# Editing a minibinder against GcvH

The target is the glycine cleavage system protein GcvH from a Lentisphaerota bacterium.

Target sequence: MKYYTEDHVWVEIRGDEATIGISQYAVDELGDIEYIELPLEDEDIIVGDDIGLLESNKDSISIYAPLSGTITAVNEELESEPTLISDAPEEKGWICKISNIDDSELDDMMNETSYKKFLRTLNKKAKR

Starting minibinder: SELEELTRILFFLMFRILEIRIELKETREEIENGGGNRFEKEIEYGALRAELKSLQKLRDIVFKMRMKAKKRLEEEEEQ

Co-folded model of the target and the binder:
């Protein structure tokens, strides 16, 4: 089951592990990614921390930690192939995995249905 | 050029952020492994986190400045 934040970060939980990435909406807005700043394996993070950066030729977005925990894996393929995020942000384009999560922090996140509703409110505001 | 100078500053900030992330990881390991003065290490950890947040804010500012400089250059080249 995937959860989403207003910062366009998704989380998928499997057992004690959470996989983290950015949503398709964020990739569509950002464009083709040229540079990526990743967190470090074994780094402790706190919900809301800036754990990374994605840069395209027209914009950047910070990756904000959706949950507190310890990073257990980073997608090393992204260092040489950042287009994986552009092509499949919610599949092969995952960014990191964390453990030691606090399940109560999931209460502040949206499921897919709520996230799609949230996106519709952004589209109404983003008409410029 | 402004774009070149801002690019150098941005790379410096990104490198410094990486260094601080490494220092945070090492400091956390020292706290977990015990030994020495844990209170002093916790203070050091907190100071590193505050420095990281400050550098990240500056990186975001410099990135925005760099994007504006890039956009102005592209506009000049078109007309």
């Amino acid at each position: 089951m995937k959860y989403y934040t207003e910062d366009h970060v998704w989380v998928e939980i499997r057992g004690d592990e959470a996989t983290i990435g950015i949503s398709q909406y964020a990739v569509d807005e950002l464009g083709d990614i040229e540079y990526i700043e990743l967190p470090l394996e074994d780094e402790d993070i706190i919900v809301g921390d800036d754990i990374g950066l994605l840069e395209s030729n027209k914009d950047s977005i910070s990756i904000y930690a959706p949950l507190s925990g310890t990073i257990t894996a980073v997608n090393e393929e992204l260092e040489s192939e950042p287009t994986l995020i552009s092509d499949a942000p919610e599949e092969k384009g995952w960014i990191c995995k964390i453990s030691n999560i606090d399940d109560s922090e999931l209460d502040d996140m949206m499921n897919e249905t709520s996230y799609k509703k949230f996106l519709r409110t952004l589209n109404k505001k983003a008409k410029r | 050029s402004e774009l070149e100078e801002l690019t150098r500053i941005l790379f410096f900030l990104m490198f410094r952020i990486l260094e601080i992330r490494i220092e945070l990881k090492e400091t956390r390991e020292e706290i977990e492994n015990g030994g020495g003065n844990r209170f002093e290490k916790e203070i050091e950890y907190g100071a590193l986190r505050a420095e990281l947040k400050s550098l990240q804010k500056l990186r975001d500012i410099v990135f925005k400045m760099r994007m504006k400089a890039k956009k102005r250059l592209e506009e000049e080249e078109e007309q």

Every structure and outcome we look at is computed, and none is measured.

## Round 1: Gln56Asn, Phe63Tyr, Arg66Gln

We begin on the binder's second helix. Gln56 hydrogen-bonds to the backbone of target Asp50, Phe63 rests against target Glu55, Asp59 and Ser60, and Arg66 forms a salt bridge with that same Glu55.

The modelled interface deteriorates sharply, and the variant cannot be placed reliably. Perhaps the shorter asparagine misses the backbone, but we cannot separate the three edits.

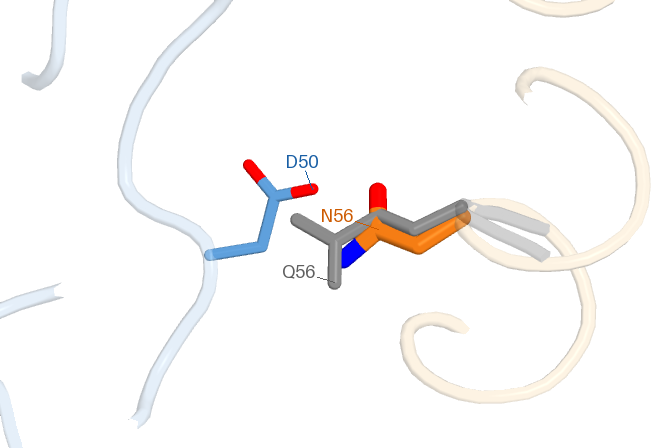
Gln56Asn near target Asp50, overlaid on the earlier pose, with the old side chain gray, the new one orange and the target residue blue. The close-ups each come from a single predicted structure, whose polar contacts are dashed; only those that persist from model to model count as bonds in the text.

## Round 2: Ile17Tyr, Phe63Glu

Back on the starting design, first-helix Ile17 only grazes target Glu37, while Phe63 covers target Glu55, Asp59 and Ser60.

This pair is predicted to diminish binding greatly. No dependable pose emerges, though swapping a ring for a negative charge beside two target acids plausibly causes repulsion.

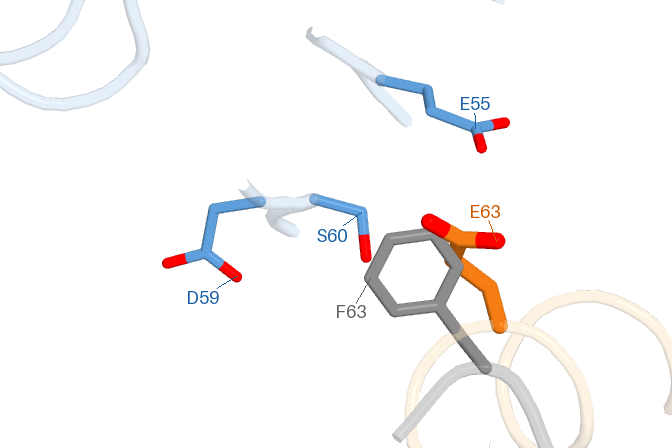
Phe63Glu beside target Glu55, Asp59 and Ser60.

## Round 3: Gln56Glu, Arg66His

Here we change the binder's partners for target Asp50 and Glu55, leaving its Phe63 alone.

The variant badly underperforms the starting design in silico, and its placement is uncertain. Glutamate cannot donate glutamine's hydrogen bond, and histidine is mostly neutral, so both may suit these acids poorly.

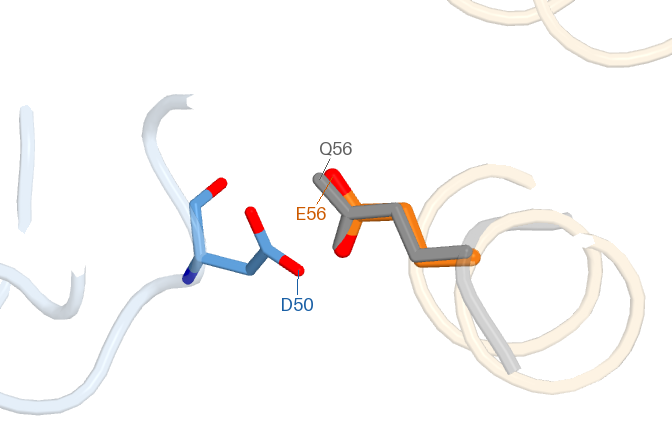
Gln56Glu near target Asp50, overlaid on the earlier pose.

## Round 4: Ile20Val, Ser54Glu, Leu58Ile

These binder residues, one on the first helix and two on the second, have no lasting contact with the target.

Predicted binding is essentially unchanged, so the starting design remains the current lead. The replacements also stay clear of the target, and binder Ile22 loses its contact with target Leu40 at no apparent cost.

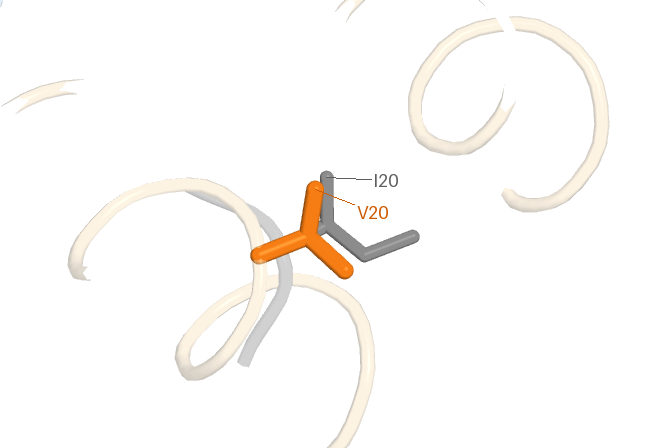
Ile20Val, with no target residue near enough to draw.

## Round 5: Arg28Met, Arg38Leu, Gln56Arg

On the binder, Arg28 pairs with target Asp44, Arg38 has no regular partner, and Gln56 holds the backbone of target Asp50.

Together the edits are predicted to destabilize the complex severely. We have no trustworthy pose to inspect; losing the salt bridge or glutamine's fit could each contribute.

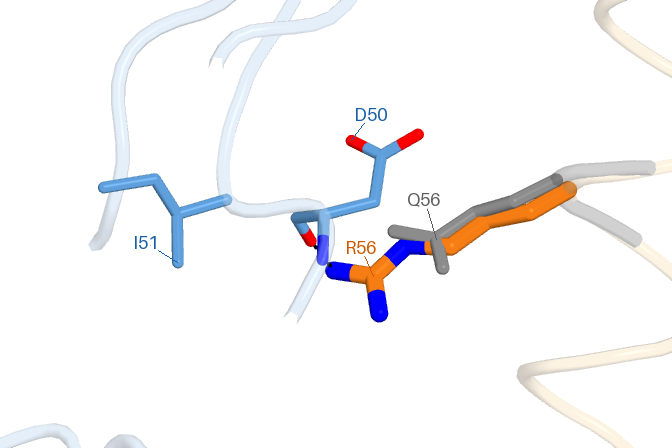
Gln56Arg beside target Asp50 and Ile51.

## Round 6: Phe63Trp, Lys71Gln

Now we enlarge the binder ring lying on target Glu55, Asp59 and Ser60, and neutralize Lys71, which makes no persistent contact.

The modelled interface improves, and this becomes the current lead. Tryptophan touches the same residues, Gln71 stays free, and binder Arg66 loses its bridge to target Glu55. A broader ring may pack better here, but neither edit is tested alone.

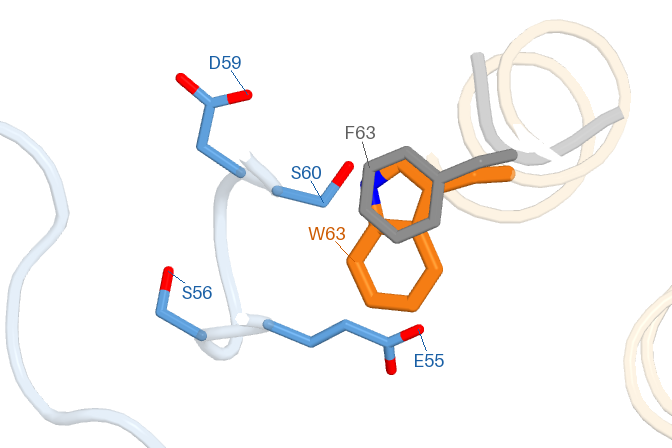
Phe63Trp among target Glu55, Ser56, Asp59 and Ser60.

## Round 7: Lys25Tyr, Arg59Glu

Binder Lys25 hydrogen-bonds to the backbone of target Glu41 and leans on Asp42 and Glu43. Binder Arg59 bridges target Glu37 and Asp50, also contacting Leu53 and Ser62.

The modelled interaction gets weaker. The binder adopts another pose, with its Tyr25 against target Glu6, Phe118 and Leu122 and its Glu59 unengaged. Reversing a charge between two acids probably disfavors the original site.

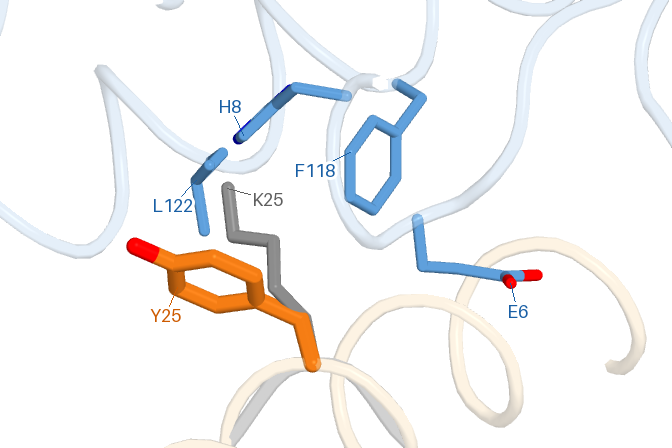
Lys25Tyr with target Glu6, His8, Phe118 and Leu122, the old binder overlaid on the new pose.

## Round 8: Lys25Arg, Glu32Arg

We return to binder Lys25, beside target Glu41 through Glu43. Further along the first helix, Glu32 sits near another negative charge, target Asp44.

The pair is predicted to boost binding, and we carry both forward. Arg25 keeps the backbone bond to target Glu41 and lies against Leu40 and Asp42. Binder Arg32 has no stable partner in this model, so any contribution from it may be relief of repulsion.

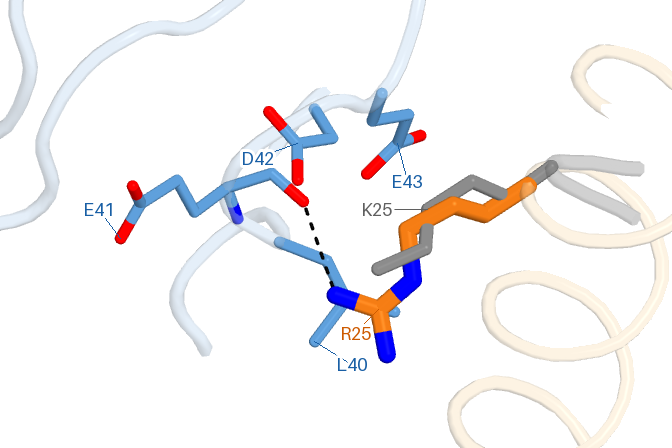
Lys25Arg alongside target Leu40, Glu41, Asp42 and Glu43.

## Round 9: Arg21Glu, Arg59Gln, Arg66Asn

Binder Arg21 bridges target Glu37 and Glu43, touches Leu40 and Ile51, and bonds to the Asp50 backbone. Binder Arg59 bridges target Glu37 and Asp50, while binder Arg66 is currently unpaired.

In silico, the variant falls far below the current lead, with no credible pose. The likely cause is stripping positive charge from an acidic patch while adding an acid.

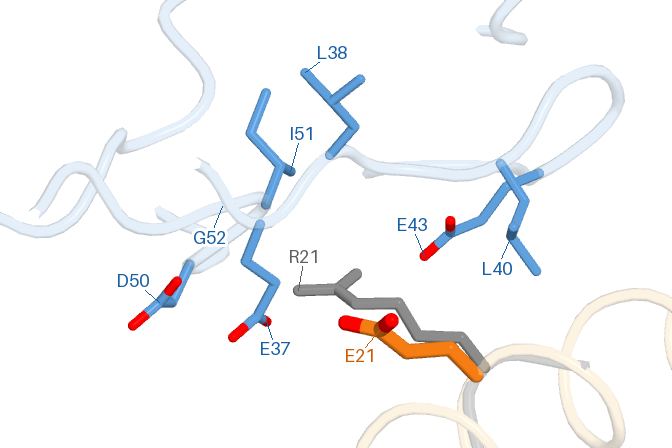
Arg21Glu overlaid on the earlier pose, near target residues including Glu37, Leu40, Glu43 and Asp50.

## Round 10: Ile22Met, Arg49Lys

Binder Ile22 sits against target Leu40. On the second helix, Arg49 lies over target Ile46 and pairs with Asp49.

The modelled interaction becomes much weaker. Met22 only brushes target Leu40; Lys49 keeps the salt bridge but trades target Ile46 for the Asp44 backbone. Binder Arg32 and Lys70 even gain backbone hydrogen bonds. Poorer packing may matter, but the contacts hardly explain so large a drop.

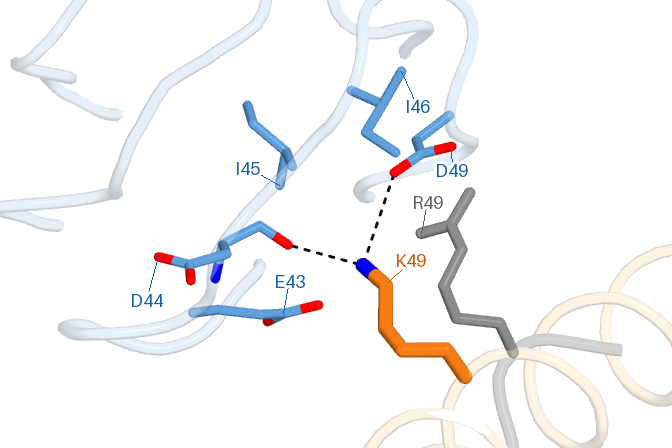
Arg49Lys with target Glu43, Asp44, Ile45, Ile46 and Asp49.

## Round 11: Ile17Ser, Arg28Lys

Both edits fall on the first helix, where Ile17 skims target Glu37 and Arg28 pairs with target Asp44.

They are predicted to destabilize the complex. Yet both contacts survive, and binder Leu18 gains one with target Leu40, so the contacts offer no explanation. Serine might support the helix less well.

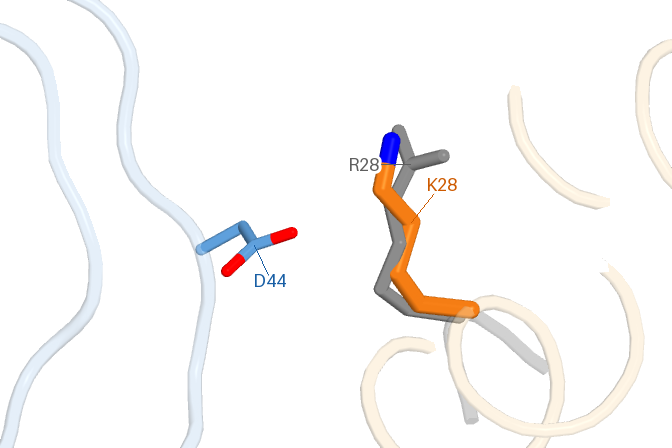
Arg28Lys beside target Asp44.

## Round 12: Asp60Thr, Trp63Phe, Met67Val

Along the second helix, Asp60 sits near the like-charged target Asp50, Trp63 covers target Glu55, Asp59 and Ser60, and Met67 touches target Lys58.

This variant outperforms the current lead in silico and takes its place. Thr60 hydrogen-bonds to target Ser62, Phe63 nestles against target Tyr35, Leu53, Glu55 and Ser60, and Val67 meets target Glu55, Lys58 and Asp59. On the first helix, Met14 moves from target Tyr35 to Glu37, Leu18 gains target Leu40, and Arg21 shifts its backbone bond to target Ile51. Less repulsion and more hydrophobic packing may both help, though we cannot divide the credit.

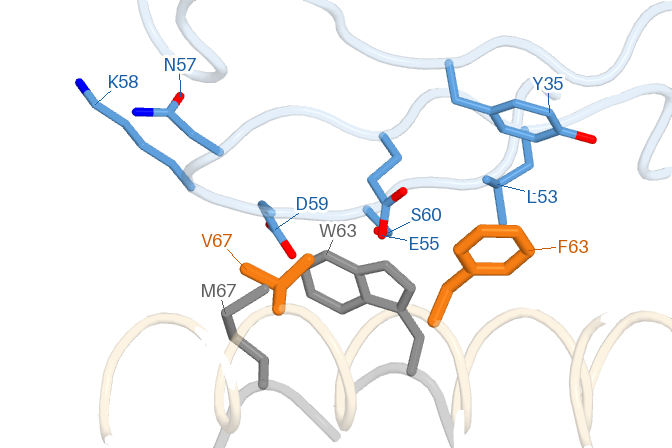
Trp63Phe and Met67Val with target residues including Tyr35, Leu53, Glu55, Lys58 and Asp59.

## Round 13: Arg21Leu, Lys70Ala

Binder Arg21 engages target Glu37, Glu43, Leu40 and the Ile51 backbone. Binder Lys70 scarcely reaches target Glu34 and Glu55.

We see the modelled interface deteriorate drastically. The pose changes, leaving Leu21 just touching target Tyr64 and Ala70 without a partner. As in round 9, losing the salt bridges of Arg21 is a likely cause.

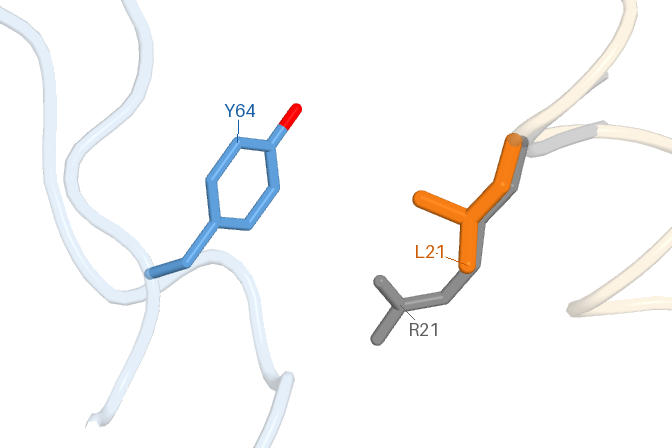
Arg21Leu near target Tyr64, the old binder overlaid on the new pose.

## Round 14: Met14Ile, Arg25Lys, Gln56Arg

In the current lead, Met14 rests on target Glu37, Arg25 runs along target Leu40 through Asp42, and Gln56 bonds to the backbone of target Asp50.

The combination is predicted to diminish binding steeply. Arg56 gains salt bridges to target Glu37 and Asp50, but the pose shifts. Binder Ile14 and Lys25 disengage, Leu18 leaves target Leu40, and Arg21 loses target Glu43 while finding other contacts. One well-connected residue may be coming at the first helix's expense.

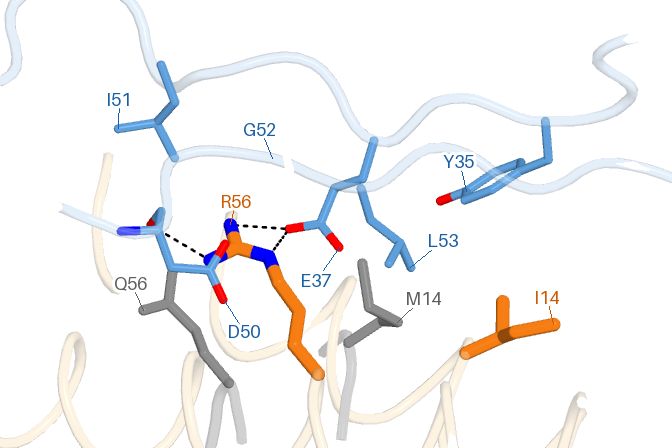
Gln56Arg and Met14Ile with target Tyr35, Glu37 and Asp50 through Leu53.

## Round 15: Ile9Leu, Lys41Arg, Ala47Met

None of these binder residues, spread over both helices, consistently touches the target.

The modelled interaction holds about level, and we keep the current lead. The new side chains also stay off the interface, which probably explains the tolerance.

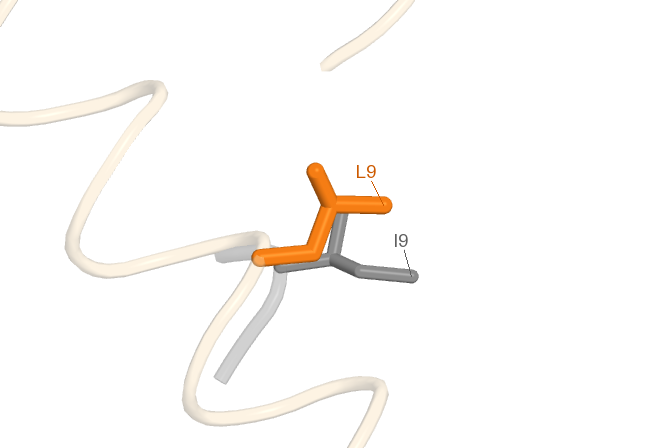
Ile9Leu, with no target residue within drawing distance.

## Round 16: Leu18Phe, Glu77Ala

Binder Leu18 lies against target Leu40, while Glu77, near the binder's end, has no partner.

Predicted binding hardly moves, and the edits are left behind. Phe18 still meets target Leu40, now joined by binder Ile22, suggesting that either hydrophobic side chain can serve.

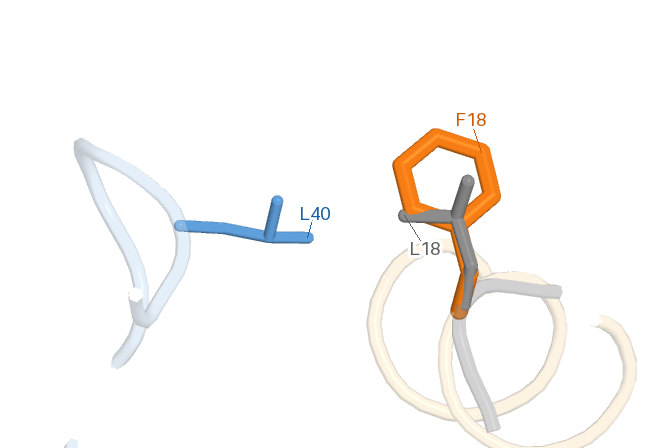
Leu18Phe against target Leu40.

## Round 17: Glu5Arg, Arg28Met

On the first helix, Glu5 makes no sustained contact, and Arg28 forms its salt bridge with target Asp44.

The variant roughly ties the current lead in silico and does not replace it. Met28 merely grazes that aspartate, while binder Arg21 adds a backbone bond to target Leu38. The bridge appears dispensable here, which casts some suspicion on the other edits of round 5.

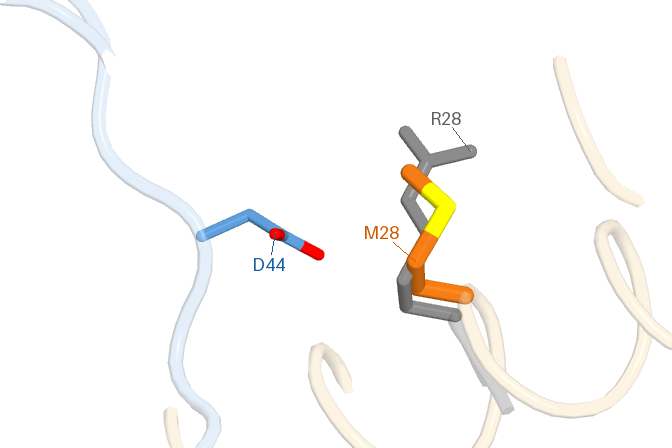
Arg28Met beside target Asp44.

## Round 18: Met14Leu, Arg28Met, Asn37Gly

Binder Met14 touches target Glu37, Arg28 pairs with target Asp44, and Asn37 sits unengaged in the binder's loop.

The modelled interface is about as good as before, so the current lead stands. Leu14 keeps its predecessor's contact, and Met28 again only skims its neighbor. Binder Lys70 gains a bridge to target Glu34, and binder Lys64 stops packing against target Ser60; these changes may offset each other.

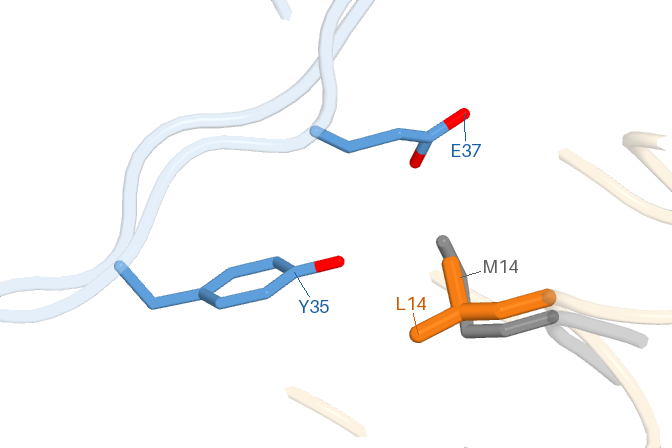
Met14Leu near target Tyr35 and Glu37.

## What this target wants from a binder

The best design overall comes from round 12 and far outperforms the start in silico, with a confidently predicted interface. It carries Lys25Arg, Glu32Arg, Asp60Thr, Met67Val and Lys71Gln, with position 63 back at phenylalanine.

Final sequence: SELEELTRILFFLMFRILEIRIELRETREEIRNGGGNRFEKEIEYGALRAELKSLQKLRTIVFKMRVKAKQRLEEEEEQ

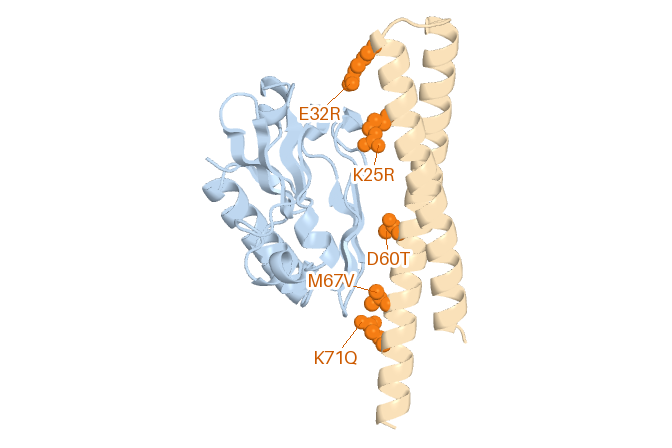
The whole final complex, with the target pale blue, the binder pale orange and side chains that differ from the start as orange spheres.

The predictions favor arginines facing this acidic surface. Binder Arg21 bridges target Glu37 and Glu43, Arg59 bridges target Glu37 and Asp50, Arg49 pairs with target Asp49, and Arg25 holds the backbone of target Glu41. Binder Arg28 and Arg32 both reach target Asp44 in the final model, though Arg28 appears replaceable by methionine.

Around those charges, the models favor neutral hydrogen bonders at binder positions 56 and 60, an aromatic ring at 63 with valine nearby at 67, and hydrophobic side chains at 14 and 18. Methionine or leucine serves at 14, and leucine or phenylalanine at 18.

The predictions argue against acids at binder positions 21, 32, 56, 59, 60 and 63, against replacing Gln56, and against assuming that lysine can stand in for arginine. Because every round combines edits, each of these preferences remains an inference.